Q: The target is the sulfur carrier subunit of molybdopterin synthase from Thermodesulfobacteriota: MEKREGNIKFKLFGTLRLNYRPSEGEIFIAEPITLAQLLKELAKKYAGIQEKLLEEEKLRPGVVILVNGKNVLHLQGLNTEIEPGDTVVIFPPGAGG

The starting nanobody, numbered sequentially rather than by an antibody scheme, is: QVQLQESGGGLVQAGGSLRLSCAASGNTSSIGYMGWYRQAPGKEREFVAGIYGGETDYADSVKGRFTISRDNAKNTVYLQMNSLKPEDTAVYYCAAIDTLINRDYWGQGTQVTVSS

A model of the two together, with the target as the first chain:
Amino acid sequence: MEKREGNIKFKLFGTLRLNYRPSEGEIFIAEPITLAQLLKELAKKYAGIQEKLLEEEKLRPGVVILVNGKNVLHLQGLNTEIEPGDTVVIFPPGAGG
Amino acid sequence: QVQLQESGGGLVQAGGSLRLSCAASGNTSSIGYMGWYRQAPGKEREFVAGIYGGETDYADSVKGRFTISRDNAKNTVYLQMNSLKPEDTAVYYCAAIDTLINRDYWGQGTQVTVSS
Repeated sequence: MEKREGNIKFKLFGTLRLNYRPSEGEIFIAEPITLAQLLKELAKKYAGIQEKLLEEEKLRPGVVILVNGKNVLHLQGLNTEIEPGDTVVIFPPGAGG
Repeated sequence: QVQLQESGGGLVQAGGSLRLSCAASGNTSSIGYMGWYRQAPGKEREFVAGIYGGETDYADSVKGRFTISRDNAKNTVYLQMNSLKPEDTAVYYCAAIDTLINRDYWGQGTQVTVSS
């Protein structure tokens, strides 16, 4: 078994930038993790971020999460595998009102 | 539904510039994210630039050379491509996400060819 380790780059946009600083960074992982696990790791540093993005363990309407530019809803959603070197971009619900 | 139509592609010499446009039509009221992607022959489609709520993101390979912008009144997104390189040669696709129903839409693509 060969482990793959390294950093995941993340970027927070929209109102997340107002609540969470720094709004970009890296998270070291010892092996590939799921998007759900990545959000748990972010919540350790960014209190309340999961509640802003999730409702009943599902992405809230209007949330857009891209892995290397690809919408996770066309991948495996919260089960999407994130590997070292990936960039994860998170937009909270951005609709006006 | 939503239709996306790209335009502005063509042949240009290295170092040159092109501006791509993507007009969205149909039921566009909930289109939140729009982006540009590209696919070179024999390669997977890759992210180039995205815009959502006025905020922009770029692939590292194009940062500083390409600028994405959006005219919400016209439901049109633009990609200004400067300092073009042969490695930028690809079919460029426009994408949009309806964030209310979580549906993605894609254009048919426009060819960009950068000669050395």

How does it sit?

A: Every structure and binding outcome here is computed, not measured. The binder's Y33 and Y52 lie against target F91, while its E55 and D57 form salt bridges with target R17 and K11. Its framework covers target G69, and CDR3 reaches target G62, N71, L73 and H74.

Q: What would you expect the binder substitutions Y52F and N102I to do to binding?

A: Probably weaken it greatly. Y52 loses the hydroxyl that presumably makes its hydrogen bond to the target's G62 backbone, and N102, beside target L73, turns nonpolar. The variant has no reliable placement, so the cause is unclear.

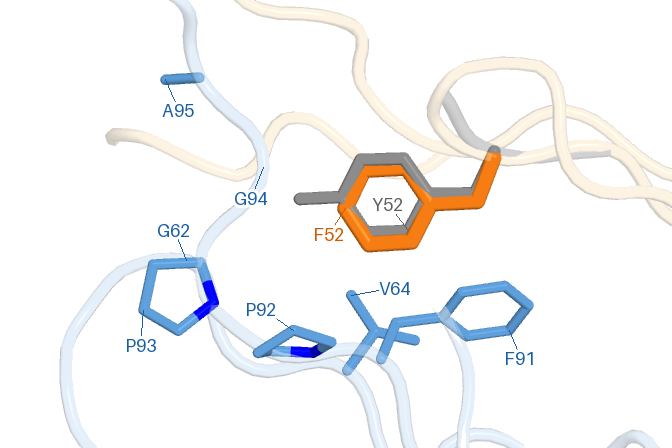
Y52F overlaid on the earlier pose near target G62, V64 and F91, with the old side chain gray, the new orange and target residues blue. These views use one predicted model apiece and draw its polar contacts as dashes; the text goes by what most predictions agree on, which may be fewer bonds.

Q: Are E55Q and T99H likely to be harmful?

A: No, likely beneficial, and this becomes the running best. Position 55 gives up its salt bridge but hydrogen-bonds to target R17 and the backbone of both L12 and G14, previously just G14. H99 trades a backbone bond to target G62 for contact with V64, F91 and A95. The pose shifts, bringing binder Y52 against target F13 and G14. Either substitution could be responsible.

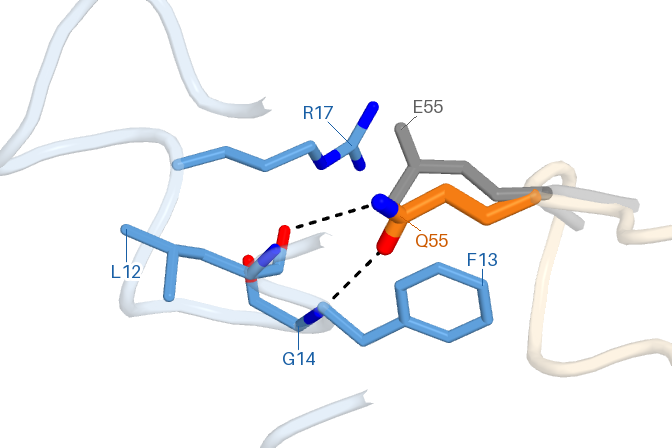
E55Q by target L12, G14 and R17, with the old binder overlaid on the new pose.

Q: Should Q55E, D57Y and I97L go into affinity maturation?

A: No; they are predicted to undermine binding severely. No dependable pose emerges, but D57Y removes the charge paired with target K11, Q55E removes an amide, and I97L reshapes the side chain against target V64.

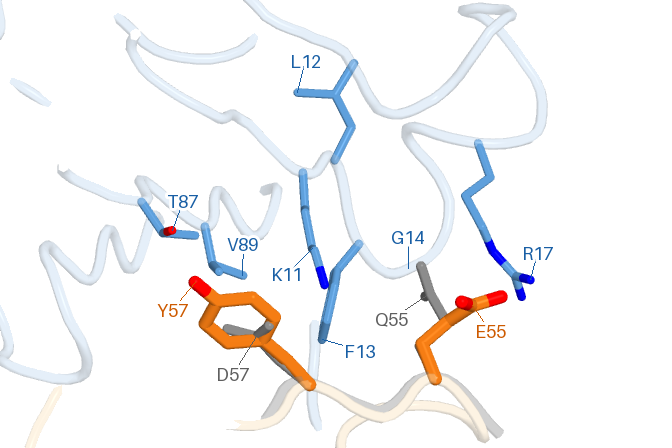
Q55E and D57Y overlaid on the earlier pose near target K11 and R17.

Q: What do you expect from S30G, Y33W and G54D?

A: Probably stronger binding, so all three carry forward. W33's larger ring keeps target L66 and F91 and adds F13. D54 makes a salt bridge with target R17 where glycine had no lasting contact. Both plausibly help, while position 30 only grazes the target's tail before and after.

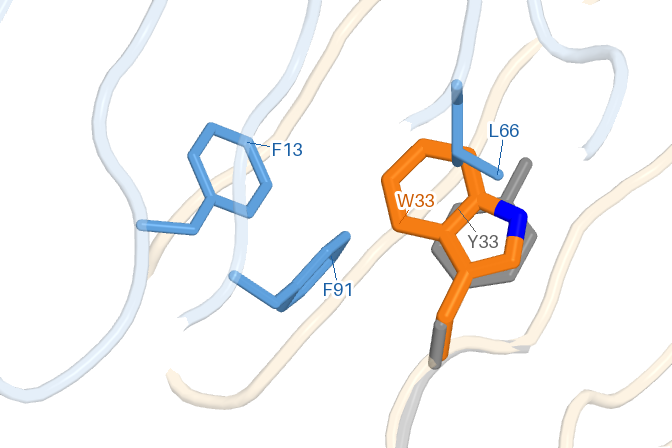
Y33W among target F13, L66 and F91.

Q: Would T28I, G30S and L100R hurt?

A: No, they are predicted to help, giving a new running best. The contacts hardly explain it: positions 28 and 100 make no lasting contact before or after, and the restored S30 just brushes target G96. Elsewhere, binder D57 gains contact with target V89.

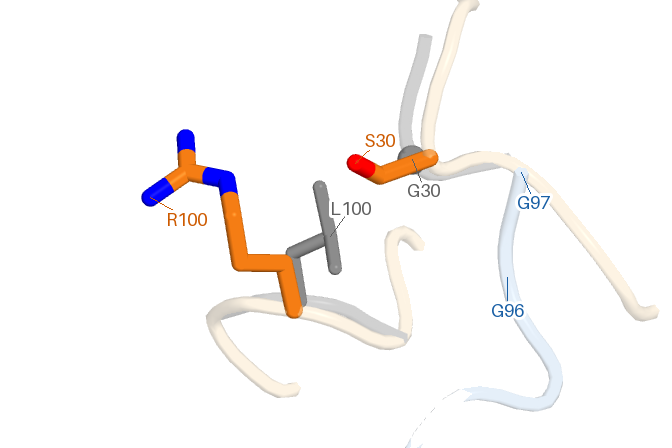
G30S and L100R, with target G96 and G97.

Q: Are Y52R, Q55E and T56S worth carrying forward?

A: No; predicted binding falls sharply. Y52 touches target F13, G14, F91 and A95, whereas arginine keeps only F91. E55 pairs with target R17, but the position's backbone bonds disappear, as does binder D54's salt bridge. S56 loses threonine's backbone bond to target K11.

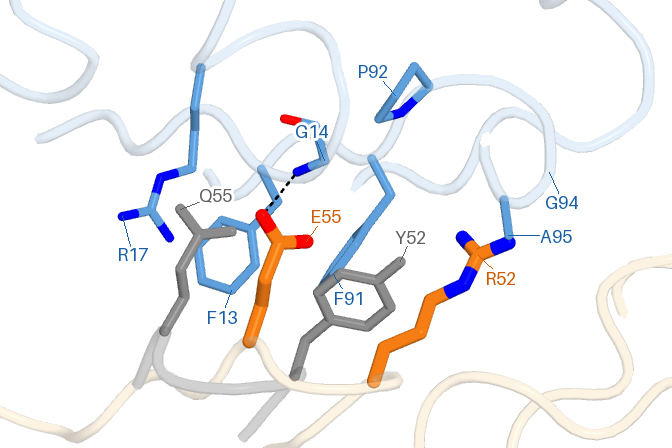
Y52R and Q55E near target F13, R17 and F91.

Q: What would D54G and H99T do?

A: Probably weaken binding greatly. The pose is uncertain, but these reversions remove the charge facing target R17 and the ring lying against target V64, F91, A95 and G96.

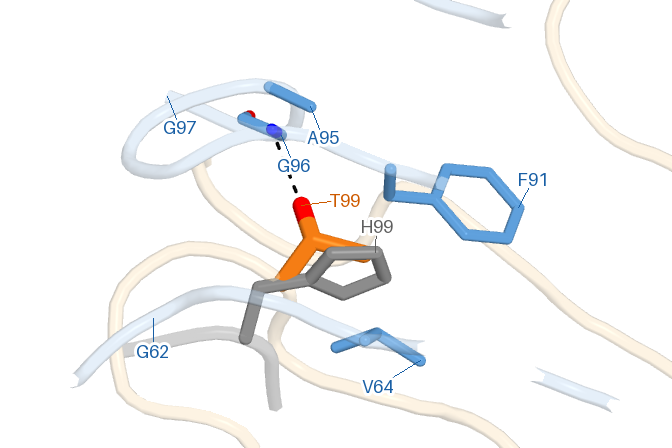
H99T near target V64, F91 and A95.

Q: Are Q55Y, T56I and D104Y likely to do harm?

A: Yes, likely severe harm, with no trustworthy pose. Tyrosines replace two smaller hydrogen-bonding residues, Q55 at the target's L12 and G14 and D104 at its N71, so crowding is possible. T56 bonds through its backbone, leaving isoleucine's effect unclear.

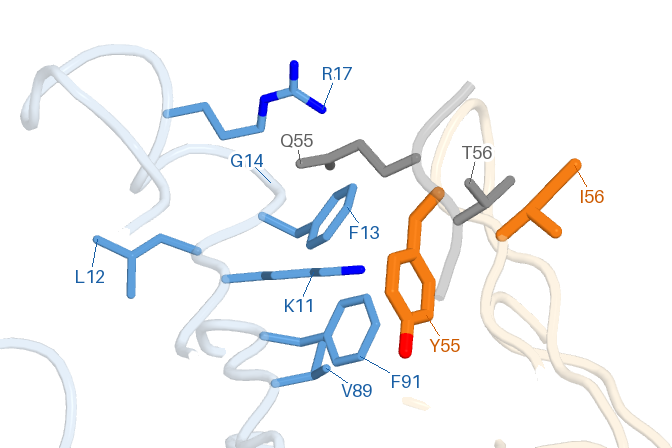
Q55Y and T56I near target K11, L12 and G14.

Q: Should Q55R, I97Y and H99Y go in?

A: No; they are expected to impair binding badly. The variant cannot be placed reliably. Arginine could repel target R17, and two tyrosines may be too bulky where I97 and H99 both touch target V64.

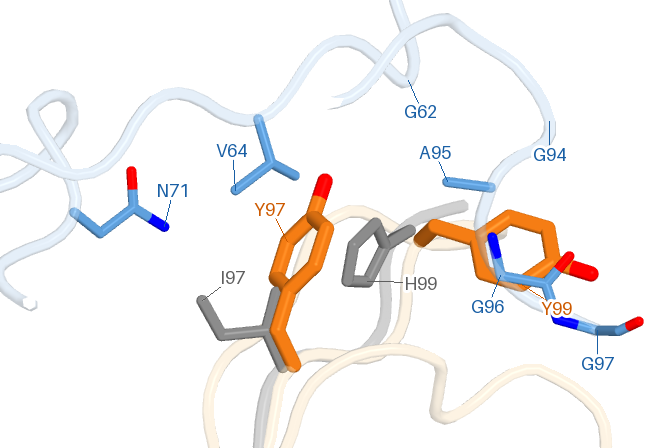
I97Y and H99Y overlaid on the earlier pose near target V64, N71 and A95.

Q: How would S29T, D57I and N102V affect binding?

A: Probably weaken it greatly. I57 still touches target K11 and V89 but cannot form the salt bridge. V102 keeps target L73 and adds G62 and V64, yet loses the hydrogen bond to N71. Position 29 stays peripheral. Added nonpolar contact apparently fails to repay the lost polar pairings.

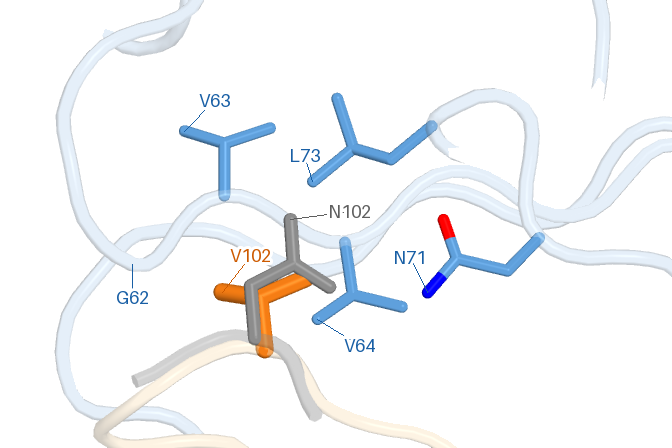
N102V near target V64, N71 and L73.

Q: Are S29L, Y52F and D104V likely to be damaging?

A: Yes, a large loss is predicted, without a credible pose. Y52 now hydrogen-bonds to the target's A95 backbone and D104 to its N71, and neither replacement has a polar side chain. S29 only skims the target's tail.

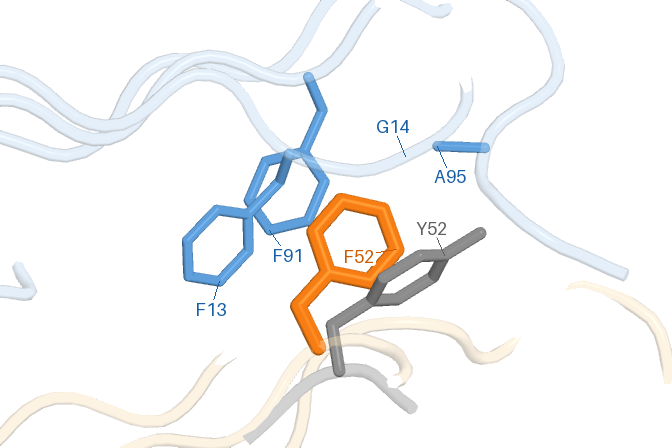
Y52F overlaid on the earlier pose near target F13, F91 and A95.

Q: Do W33Y, D57E and D104W belong in the next design?

A: No; predicted binding is far poorer, and the placement is uncertain. Tyrosine shrinks the ring that reaches target F13, glutamate keeps the charge facing target K11 but lengthens its reach, and tryptophan adds bulk by target N71.

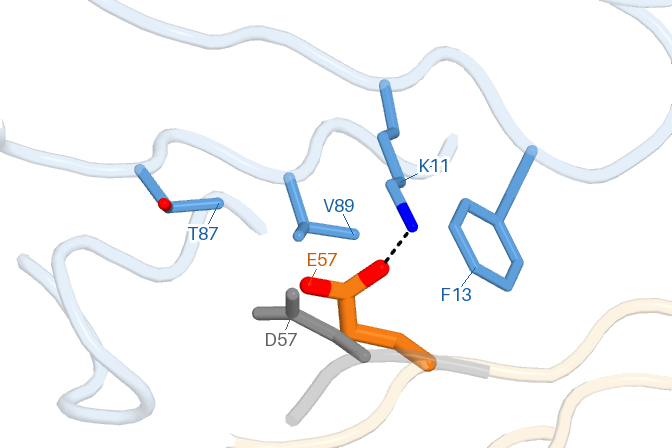
D57E near target K11 and V89.

Q: What would you expect of Q55E with D104Q?

A: Probably much weaker binding. E55 gains a salt bridge to target R17, while binder D54 loses its own, so the two acids may compete. The bonds to the target's L12 and G14 backbone vanish, perhaps because glutamate cannot donate hydrogen bonds. Q104 loses aspartate's bond to target N71.

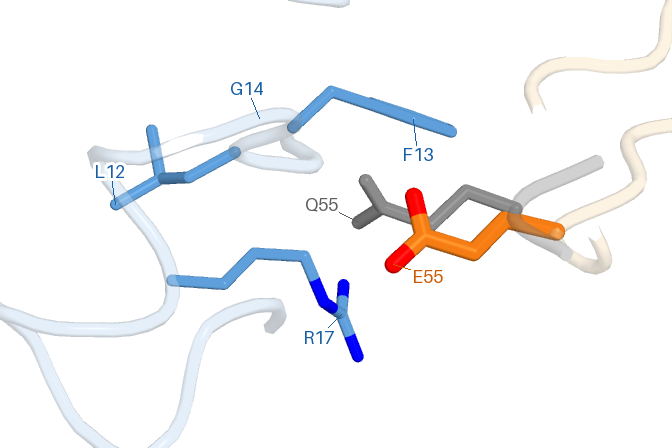
Q55E near target L12, G14 and R17.

Q: Would Y52M, D57Q and H99M be harmful?

A: Yes, very much so in the prediction. No pose is reliable, but flexible chains replace two rings against target F91 and A95, and the charge facing target K11 is gone.

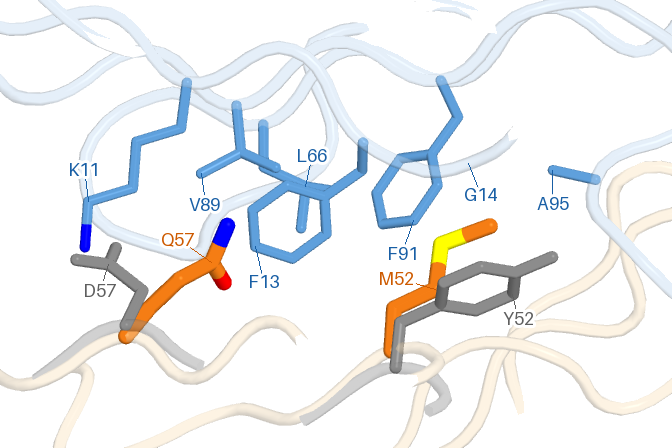
D57Q and Y52M overlaid on the earlier pose near target K11, F13 and F91.

Q: Should Q55E, H99T and I101L be adopted?

A: No; they are expected to weaken binding sharply. E55 again swaps backbone bonds for a salt bridge with target R17, and T99 touches only target G62. The pose shifts, with binder Y52 returning to G62 and both it and W33 leaving target F13. Position 101 has no lasting contact either way.

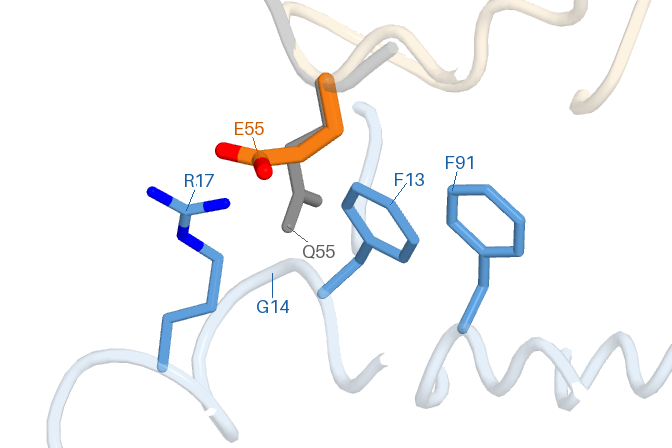
Q55E near target F13, G14 and R17, with the old binder overlaid on the new pose.

Q: What might S29T and I97T do?

A: Probably weaken binding greatly, with no dependable pose. I97 rests against target V64 and N71, and a smaller, polar threonine may fill that space poorly. S29 has little contact to lose, though it cannot be ruled out.

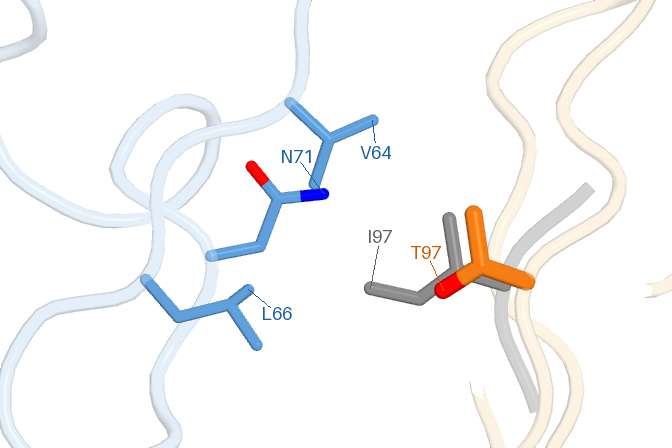
I97T overlaid on the earlier pose near target V64 and N71.

Q: Are D54H and D57N likely to hurt?

A: Yes, likely harmful, though less drastically. H54 loses the salt bridge to target R17. N57 keeps target K11 and V89, but with a hydrogen bond replacing the salt bridge, which may soften the loss.

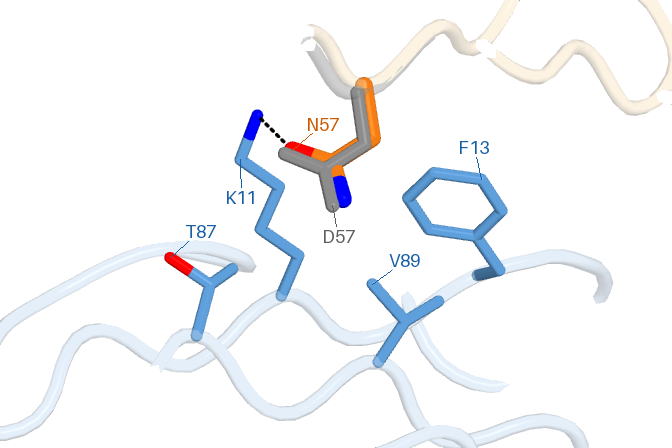
D57N near target K11 and V89.

Q: Which design is best overall?

A: The one carrying T28I, Y33W, G54D, E55Q, T99H and L100R, predicted to bind far better than the start, with a confidently modelled interface: QVQLQESGGGLVQAGGSLRLSCAASGNISSIGWMGWYRQAPGKEREFVAGIYGDQTDYADSVKGRFTISRDNAKNTVYLQMNSLKPEDTAVYYCAAIDHRINRDYWGQGTQVTVSS

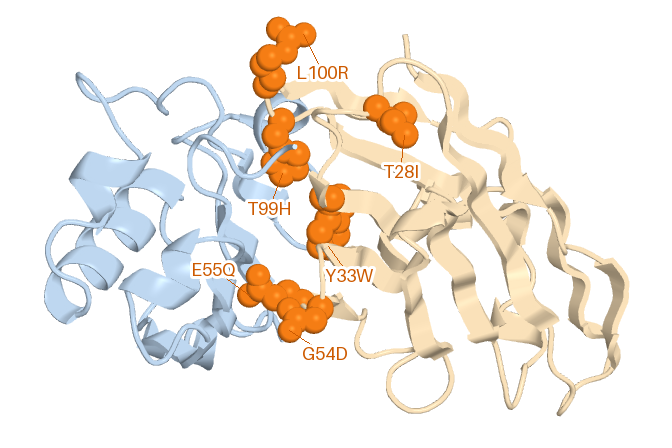
The final complex, with the target pale blue, the binder pale orange and side chains that differ from the start as orange spheres.

Q: What does this target want from a binder?

A: The predictions favor rings at binder W33, Y52 and H99 around target F91, with nonpolar I97 against target V64. They favor aspartates at binder 54 and 57 for target R17 and K11, and neutral Q55 for the target's L12 and G14 backbone. Binder N102 and D104 supply hydrogen bonds to target N71, while framework Y37 and F47 cover target G69.

They disfavor removing those charges or rings, placing a second acid at 55 beside D54, and putting bulky or nonpolar side chains at the hydrogen-bonding positions. Because the substitutions come in groups, each single-position preference remains an inference.